# Antibody design notebook: LytTR family transcriptional regulator from Neolewinella

Target sequence: MAFQSGQLTITSDPRSPDPRRDRIYVHYKKRMTRIMTSEIRYVEANRAYCHLVTTDGREFTLSLSLGALERQLPQGNIIRIHRSYLANVLHIDGIGDKALRTGKKTLPLSRNCREELFRRIRVIGKG

Starting design, heavy and light chains, each numbered sequentially from its own first residue: VH: DVQLQESGPSLVKPSQTLSLTCSVTGDSIRDEYWSWIRKFPGNRLEYMGYVSNKGKTDYNPSLKSRISITRDTSKNQYYLDLNSVTTEDTATYYCANLIRDYWGQGTLVTVSA VL: DIVLTQSPATLSVTPGNSVSLSCRASQSISKFLHWYQQKSHESPRLLIKYASTLESGIPSRFRGRGRGTRFRLSINSVETEDFGMYFCQQSLDFLSTFGGGTKLEIK

This is the structural model for those sequences.
């Protein structure tokens, strides 16, 4: 607890974890399973299902569309990069004209999605 | 089951605007990307453009000055407007969701004087 | 702009024989290439996604391969229901493009 100005003051860190923002719970194999949003690498659309891949290689098939998942995800670093993909900006290792790389995976990058991606990263200029 | 159905005129005069409606039943259009694709008499397919789950659009550059794709989630419909048509716009027009492989049955639109 | 060139334009085959269709991209599209079938008076149907992944419900006689600029669709032991048009489609660019098509017809 913080002490200020000669008074005992009890404060809470305003950046305390918020379980509605830093994690999701998904129905998987008849159980609700926690996935930390920081662990999500990318999500791929597969018809009415999503295939979610974590940074440590776990894979989850979720019974909802990519757009439905996108709407329910907490605001943060997981963004739409293509009509068939969401990606976690924290795990993008390279960005090309029409594709990006996340770990060993190359994903397509739509022109309409580039602007949002570039708003979220720091690019060092050519001088 | 999800069904897509195109509707609109089968005959349009040159210089007019071709306007088509895609009616979607069995699921909401809100969270999906929705496309228009056309097939010319020589069996060539052309991707015309899409409207996204956030209402954003991208269009084939060859059509960009003439095309508009819009949606109305309350009616569960999305639309194609193609301005200033010529006989070269005669084609079968399909609405589609390429992610789920949903296609309408197609509607032939003939542009003729 | 990404141009897909399909060959041959027409392929005549006796049912039971095997065929292979070609799609060439004007620049690398990695594996973002898909194959569609369209029979007369029907809408296109997805056969193969991402160059080689067979779509659910499609018979195993269909096989896709390739990466980069050169792609092929193979049909082992063609059946009478397989005749029709075949299109490749790229999804690397936001503007998807289609190849010119290959007509598969009975010999």
């Amino acid at each position: 607890m913080a002490f200020q100005s000669g008074q005992l003051t009890i404060t809470s860190d305003p950046r305390s974890p918020d379980p509605r923002r830093d994690r999701i719970y998904v129905h998987y194999k008849k159980r609700m399973t926690r996935i930390m949003t920081s662990e999500i690498r990318y999500v791929e659309a597969n018809r009415a299902y999503c295939h979610l891949v974590t940074t440590d290689g776990r894979e989850f098939t979720l019974s909802l569309s990519l757009g439905a998942l996108e709407r329910q995800l907490p605001q943060g670093n997981i963004i739409r990069i293509h009509r068939s993909y969401l990606a976690n900006v924290l795990h993008i290792d390279g960005i090309g004209d029409k594709a990006l790389r996340t770990g060993k995976k190359t994903l397509p990058l739509s022109r309409n999605c580039r602007e949002e991606l570039f708003r979220r990263i720091r690019v060092i200029g050519k001088g | 089951d999800v069904q897509l159905q195109e509707s609109g005129p089968s005959l349009v005069k040159p210089s007019q605007t071709l306007s088509l409606t895609c009616s979607v039943t069995g699921d909401s259009i809100r969270d999906e990307y929705w496309s228009w694709i056309r097939k010319f008499p020589g069996n060539r397919l052309e991707y015309m453009g899409y409207v996204s789950n956030k209402g954003k659009t991208d269009y084939n550059p060859s059509l960009k000055s003439r095309i508009s794709i819009t949606r109305d989630t309350s009616k569960n419909q999305y639309y194609l407007d193609l301005n200033s048509v010529t006989t070269e716009d005669t084609a079968t027009y399909y609405c589609a969701n390429l992610i789920r492989d949903y296609w309408g049955q197609g509607t032939l639109v003939t542009v003729s004087a | 702009d990404i141009v897909l060139t399909q060959s041959p334009a027409t392929l005549s085959v006796t049912p039971g024989n095997s065929v292979s269709l070609s799609c060439r991209a004007s620049q690398s599209i990695s594996k973002f290439l898909h194959w569609y079938q369209q029979k007369s008076h029907e809408s296109p149907r997805l056969l193969i996604k991402y160059a080689s992944t067979l779509e659910s419900g499609i018979p195993s006689r269909f096989r896709g391969r390739g990466r980069g600029t050169r792609f092929r669709l193979s049909i082992n032991s063609v059946e009478t229901e397989d005749f029709g048009m075949y299109f490749c489609q790229q999804s690397l660019d936001f503007l998807s493009t289609f190849g010119g098509g290959t007509k598969l017809e009975i010999k």

The structures and outcomes below are all computed by a structural model; they are plausible predictions, and none has been measured.

## Mutant 1: heavy-chain Y33Q, Y50L and I99H with light-chain Y50F

The mutant carrying heavy-chain Y33Q, Y50L and I99H and light-chain Y50F scores far below the starting design, which remains the reference. There, heavy-chain Y33 lies against target R80 and R83, I99 also covers R83, and Y50 hydrogen-bonds to target N112. Light-chain Y50 makes only slight contact with target E44, S84 and Y85. The mutant's placement is too uncertain to read new contacts. One likely factor is L50, whose side chain cannot hydrogen-bond to N112, but the four substitutions are not separated.

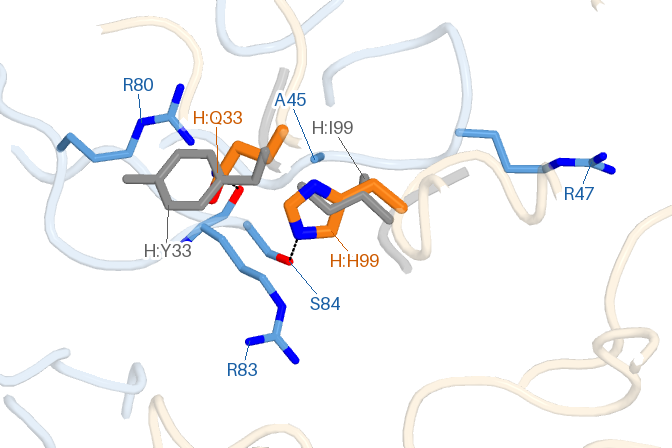
Heavy-chain I99H and Y33Q near target A45, R47, R80, R83 and S84, with the old side chains gray, the new ones orange and the target's residues blue. The close-ups each come from a single predicted structure, whose polar contacts are dashed; the description keeps to bonds found in a majority of the models.

## Mutant 2: light-chain Y50R and D93S

With light-chain Y50R and D93S together, predicted binding is essentially unchanged, and the reference stays. R50 gains a salt bridge with target E44, where Y50 had little contact. At the other position, D93 loses its salt bridge with target K98, and S93 merely rests against that lysine. A plausible reading is that one charge pair is gained as another is lost, with little net effect.

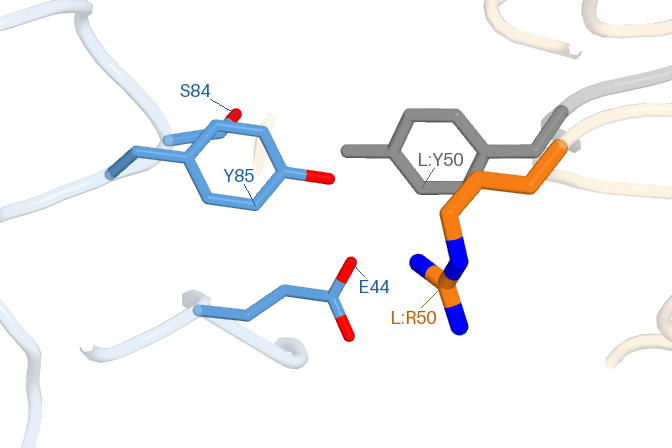
Light-chain Y50R beside target E44, S84 and Y85.

## Mutant 3: heavy-chain Y50V, L98F and R100F with light-chain S96D

Heavy-chain Y50V, L98F and R100F, combined with light-chain S96D, are predicted to diminish binding, so the reference is kept. In it, heavy-chain Y50 hydrogen-bonds to target N112, and R100 lies along target R47 and A48 while its backbone hydrogen-bonds to R47. L98 only grazes target R83, to which light-chain S96 hydrogen-bonds. The mutant has no dependable pose. V50 cannot replace the tyrosine's side-chain hydrogen bond, which may contribute to the loss.

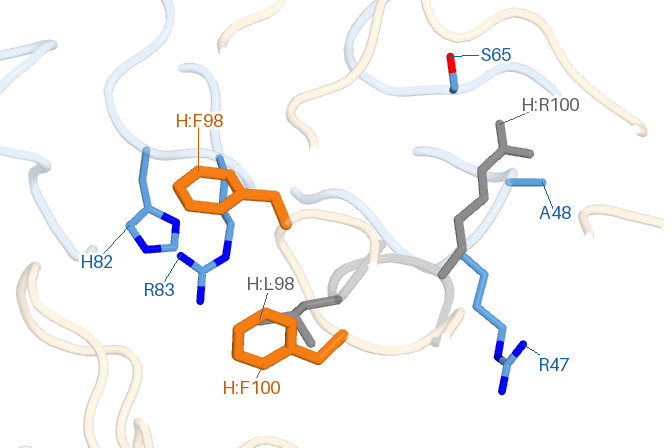
Heavy-chain R100F and L98F, laid onto the earlier design's pose, near target R47, A48, S65, H82 and R83.

## Mutant 4: heavy-chain D58H and I99W

Heavy-chain D58H and I99W give a mutant that is much less likely to bind, by the model; the reference does not change. D58 pairs with target R111 through a salt bridge and hydrogen-bonds to target N112, while I99 sits against target R83. Where H58 and W99 settle is unclear. Histidine lacks aspartate's negative charge, so a weaker partner for R111 is a reasonable inference, though the bulkier W99 could matter as well.

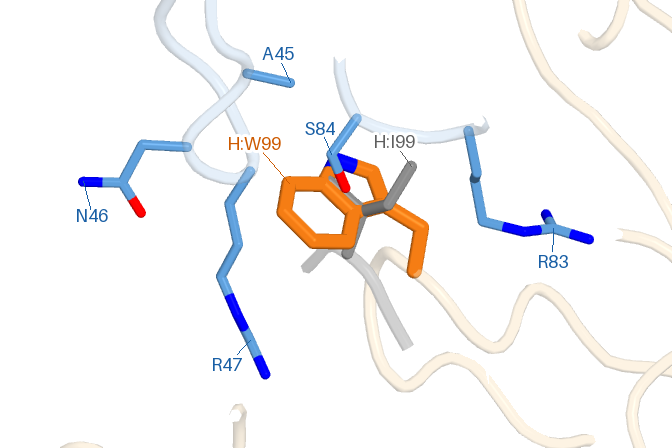
Heavy-chain I99W near target A45, N46, R47, R83 and S84.

## Mutant 5: heavy-chain R30D and D58W

The pair heavy-chain R30D and D58W scores far below the reference, which is retained. R30 lies near target R71, a positive charge beside a positive charge, so D30 might look favorable there. D58W, however, removes the negative partner of target R111, and that loss may outweigh any gain. The mutant's pose is unreliable, so this remains an inference.

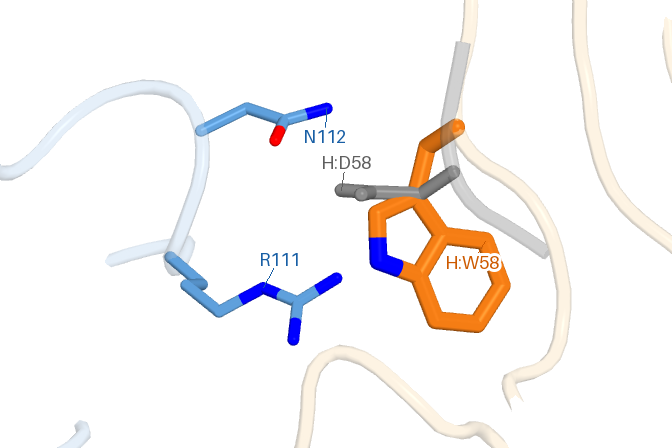
Heavy-chain D58W, laid onto the earlier design's pose, beside target R111 and N112.

## Mutant 6: heavy-chain Y50S, D58R and R100K with light-chain F32M

For heavy-chain Y50S, D58R and R100K plus light-chain F32M, predicted affinity decreases strongly, and the reference stands. The clearest problem is probably D58R, which sets a positive charge near target R111 in place of a negative one. The other positions also have roles in the reference: Y50 bonds to target N112, R100 contacts target R47 and A48, and light-chain F32 covers target L107 and P108. Their shares cannot be told apart, and the new contacts are not resolved.

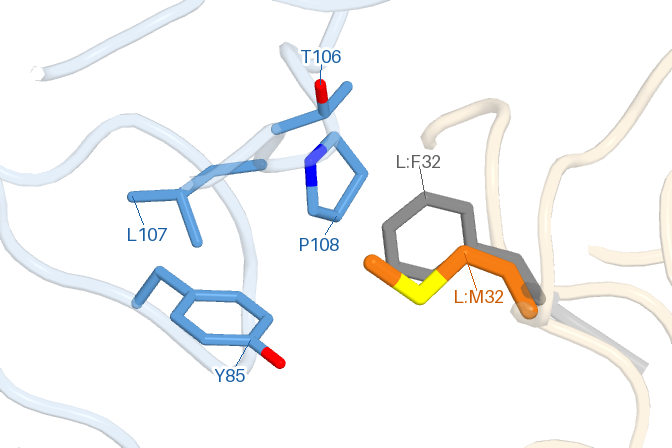
Light-chain F32M, laid onto the earlier design's pose, near target Y85, T106, L107 and P108.

## Mutant 7: heavy-chain D31N and N53G

Joining heavy-chain D31N to N53G leaves predicted binding greatly reduced, and the reference carries on. D31 touches target G67 and A68 and forms a salt bridge with target R71; N53 hydrogen-bonds to target E70. N31 is similar in size but uncharged, and G53 has no side chain to reach E70. Losing both polar links would fit the result, although the model offers no trustworthy pose to confirm it.

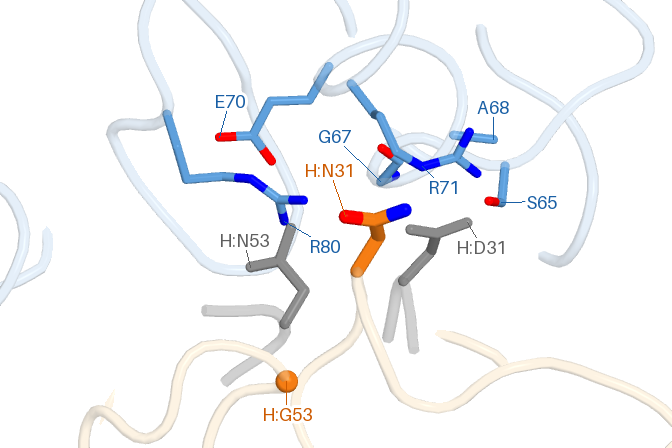
Heavy-chain D31N and N53G, laid onto the earlier design's pose, near target S65, G67, A68, E70, R71 and R80.

## Mutant 8: heavy-chain Y33F with light-chain F94Y

Heavy-chain Y33F and light-chain F94Y score level with the reference, which is not replaced. F33 keeps its contact with target R83 but loses the one with R80. Y94 reaches more of the target than F94 did, touching H82, R83, S110, N112 and C113, and its backbone hydrogen-bonds to R83. Light-chain E55 no longer lies against target R47. The contacts do not explain why the wider reach of Y94 brings no predicted gain.

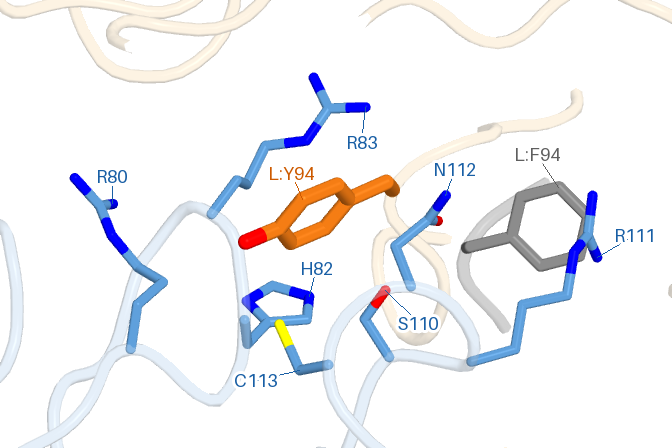
Light-chain F94Y near target R80, H82, R83, S110, R111, N112 and C113.

## Mutant 9: heavy-chain L98I with light-chain L92I

The mutant with heavy-chain L98I and light-chain L92I is less likely to bind, by the model, and the reference holds. I98 makes fuller contact with target R83 than L98 did. I92 still meets target K98 but gives up target P108. That lost nonpolar contact may be the cost, since leucine and isoleucine are equally uncharged and differ mainly in shape.

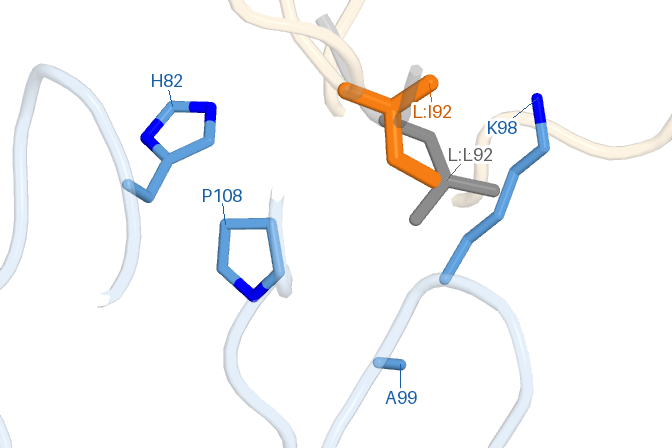
Light-chain L92I near target H82, K98, A99 and P108.

## Mutant 10: heavy-chain D101E with light-chain S96N

Heavy-chain D101E and light-chain S96N together are predicted to boost binding, and this mutant becomes the new reference. The contacts do not account for it well. E101 touches target R47 as lightly as D101 did, and N96 shows no steady contact where S96 had hydrogen-bonded to target R83. Elsewhere, heavy-chain L98 now rests against R83. Neither substitution can be credited alone.

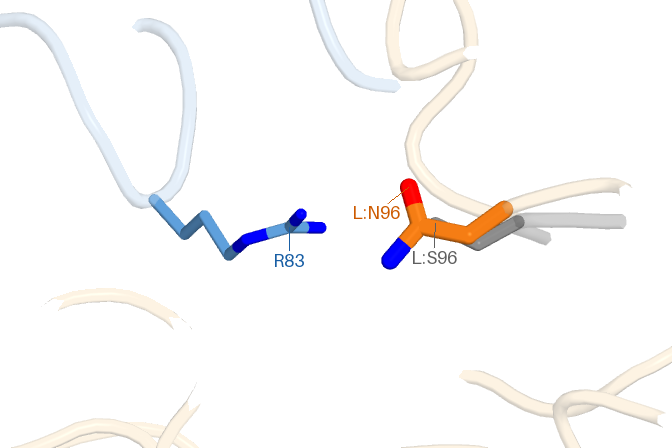
Light-chain S96N beside target R83.

## Mutant 11: heavy-chain D31I and N53Y

Against the new reference, heavy-chain D31I and N53Y score far lower, so that reference is kept. Y53 preserves the hydrogen bond to target E70 and adds contact with E70 and R80. I31 loses the salt bridge with target R71 and makes only slight contact with S65 and R71. Since position 53 keeps its bond, the missing charge at 31 is the likelier weakness, though the two changes were made together.

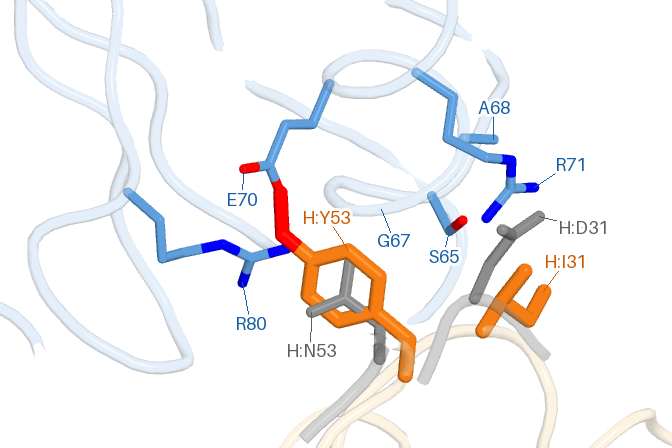
Heavy-chain D31I and N53Y near target S65, G67, A68, E70, R71 and R80.

## Mutant 12: heavy-chain T57K, D58E and L98Y with light-chain N96D

Predicted affinity falls sharply with heavy-chain T57K, D58E and L98Y and light-chain N96D, and the reference stays in place. T57 lies lightly near target N112, D58 forms the salt bridge with target R111, and L98 covers target R83. E58 keeps the negative charge but is longer, so charge alone may not be enough at this position. With no reliable pose and four changes, the cause stays open.

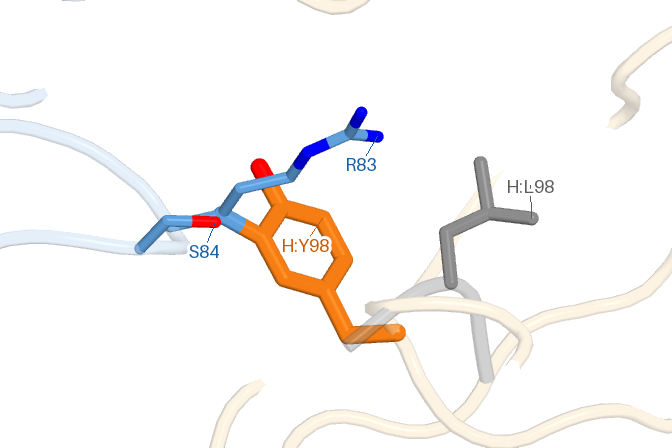
Heavy-chain L98Y near target R83 and S84.

## Mutant 13: heavy-chain R30H and Y59D with light-chain S91A and F94D

Heavy-chain R30H and Y59D, with light-chain S91A and F94D, yield a mutant that scores above the reference and replaces it. D94 keeps contact with target S110 and adds hydrogen bonds to H82 and S110, plus a backbone one to R83. A91 retains the backbone hydrogen bond to H82. H30 touches target R71 only lightly, while D59 loses a backbone hydrogen bond to target R111. The new polar contacts of D94 are the most visible gain, but the credit is shared.

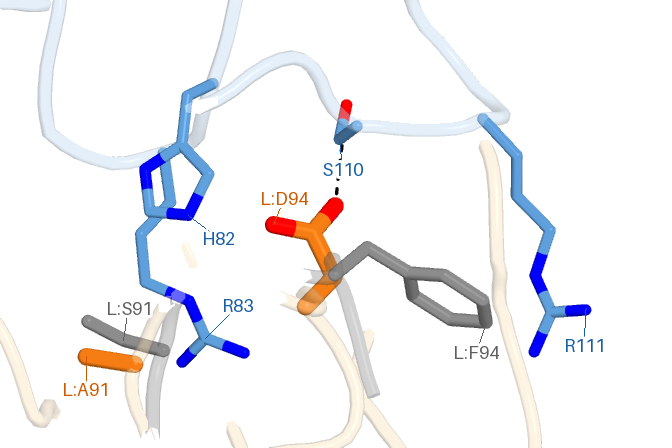
Light-chain F94D and S91A near target H82, R83, S110 and R111.

## Mutant 14: heavy-chain D31S with light-chain E55V, L92G and D94Y

Heavy-chain D31S and light-chain E55V, L92G and D94Y are predicted to diminish binding severely, leaving the reference as it was. D31 and light-chain E55 hold salt bridges with target R71 and R47, and neither S31 nor V55 carries a charge to replace them. L92 covers target K98 and P108, and D94 supplies the polar contacts just described. Losing the two charge pairs is a sensible partial explanation, but the pose is unresolved.

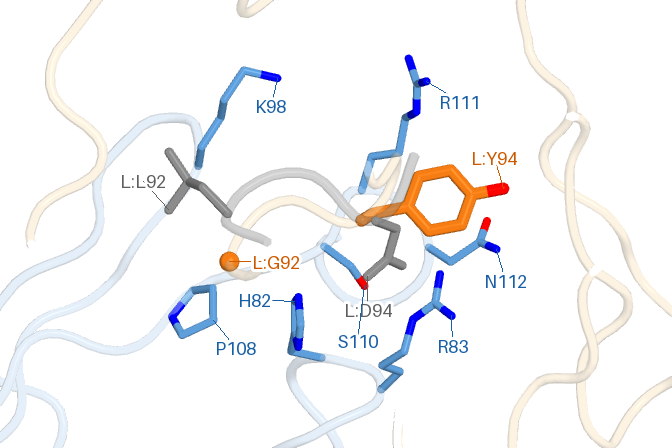
Light-chain D94Y and L92G, laid onto the earlier design's pose, near target H82, R83, K98, P108, S110, R111 and N112.

## Mutant 15: heavy-chain D31S, D58N and I99L with light-chain Y50E

Combining heavy-chain D31S, D58N and I99L with light-chain Y50E puts the mutant far below the reference, which remains. S31 still touches target G67 but loses the salt bridge with R71, and N58 loses the one with R111. L99 shifts from target R83 to A45 and S84. E50 hydrogen-bonds to target Y85 but sits near E44, negative beside negative. The loss of two charge pairs probably weighs most.

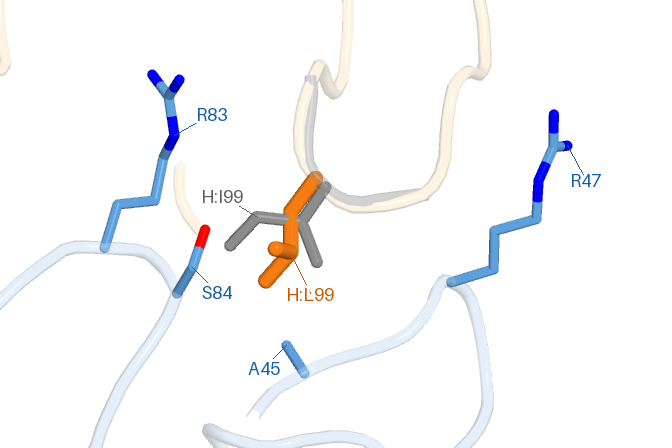
Heavy-chain I99L near target A45, R47, R83 and S84.

## Mutant 16: heavy-chain D59Y and E101D

Heavy-chain D59Y and E101D, both returning to the starting residues, improve predicted binding, and the mutant becomes the reference. Y59 has no steady target contact, and D101 touches target R47 less than E101 did. Meanwhile I99 gains contact with R47 and S84, and D31 regains A68. Perhaps the shorter D101 leaves I99 more room, but the pair is not separated.

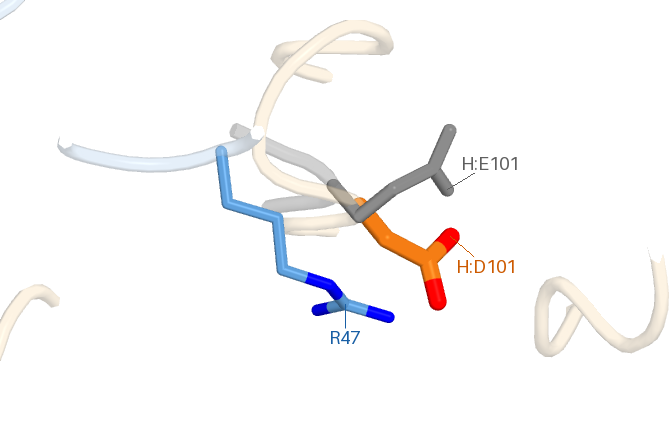
Heavy-chain E101D beside target R47.

## Mutant 17: light-chain D94Y and N96E

Light-chain D94Y and N96E score below the reference, which is retained. E96 replaces N96's hydrogen bond to target R83 with a salt bridge. Y94, however, turns to target R111 and gives up D94's contacts with H82, R83 and S110. Heavy-chain S35 and Y47 also lose hydrogen bonds to R83. The added charge pair apparently does not repay this wider loss.

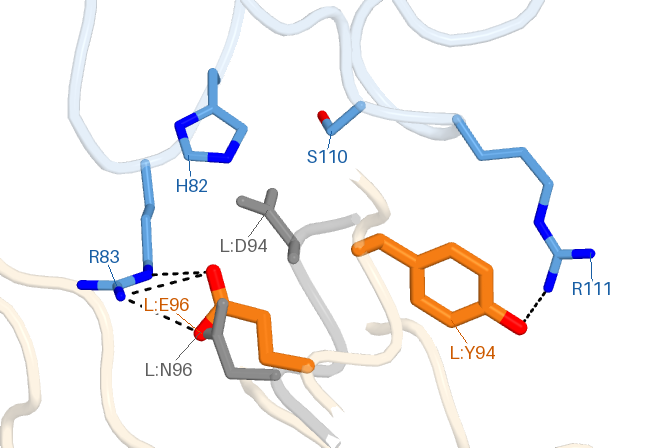
Light-chain D94Y and N96E near target H82, R83, S110 and R111.

## The best design

Mutant 16 is the overall best, predicted to bind far better than the starting design. It differs by heavy-chain R30H and light-chain S91A, F94D and S96N.

Best design, heavy and light chains: VH: DVQLQESGPSLVKPSQTLSLTCSVTGDSIHDEYWSWIRKFPGNRLEYMGYVSNKGKTDYNPSLKSRISITRDTSKNQYYLDLNSVTTEDTATYYCANLIRDYWGQGTLVTVSA VL: DIVLTQSPATLSVTPGNSVSLSCRASQSISKFLHWYQQKSHESPRLLIKYASTLESGIPSRFRGRGRGTRFRLSINSVETEDFGMYFCQQALDDLNTFGGGTKLEIK

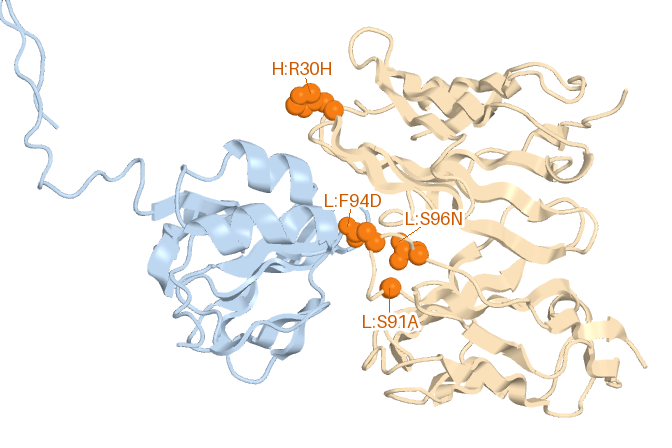
The whole final complex, with the target pale blue, the binder pale orange and the side chains that differ from the start shown as orange spheres.

## What this target wants from a binder

The predictions favor acidic side chains facing the target's arginines. Heavy-chain D31 pairs with R71 and D58 with R111, and every mutant that alters either scores far lower. Aspartate looks best at both, though each substitution came with others. Light-chain E55 plays a similar part at R47, on thinner evidence.

Acid is not welcome everywhere. Light-chain D94 is favored beside H82, R83 and S110, yet the mutants with D or E at light-chain 96 all fall short, and N96 belongs to the best design. Light-chain E50, near target E44, also appears only in a losing mutant.

Polar and nonpolar needs sit side by side. Heavy-chain Y50 and N53 suit hydrogen bonds to N112 and E70; L, V or S at 50 accompanies losses, as does G at 53. Heavy-chain I99 appears best kept, since H, W and L all occur in losing mutants. Light-chain L92 and F32 cover the nonpolar patch around P108, and are likewise safer unchanged.

What to avoid, by these predictions, is removing the charge at heavy-chain 31 or 58, reversing it at 58, or trading D94 for tyrosine. Most changes were tested in groups, so these lessons describe positions more securely than single substitutions.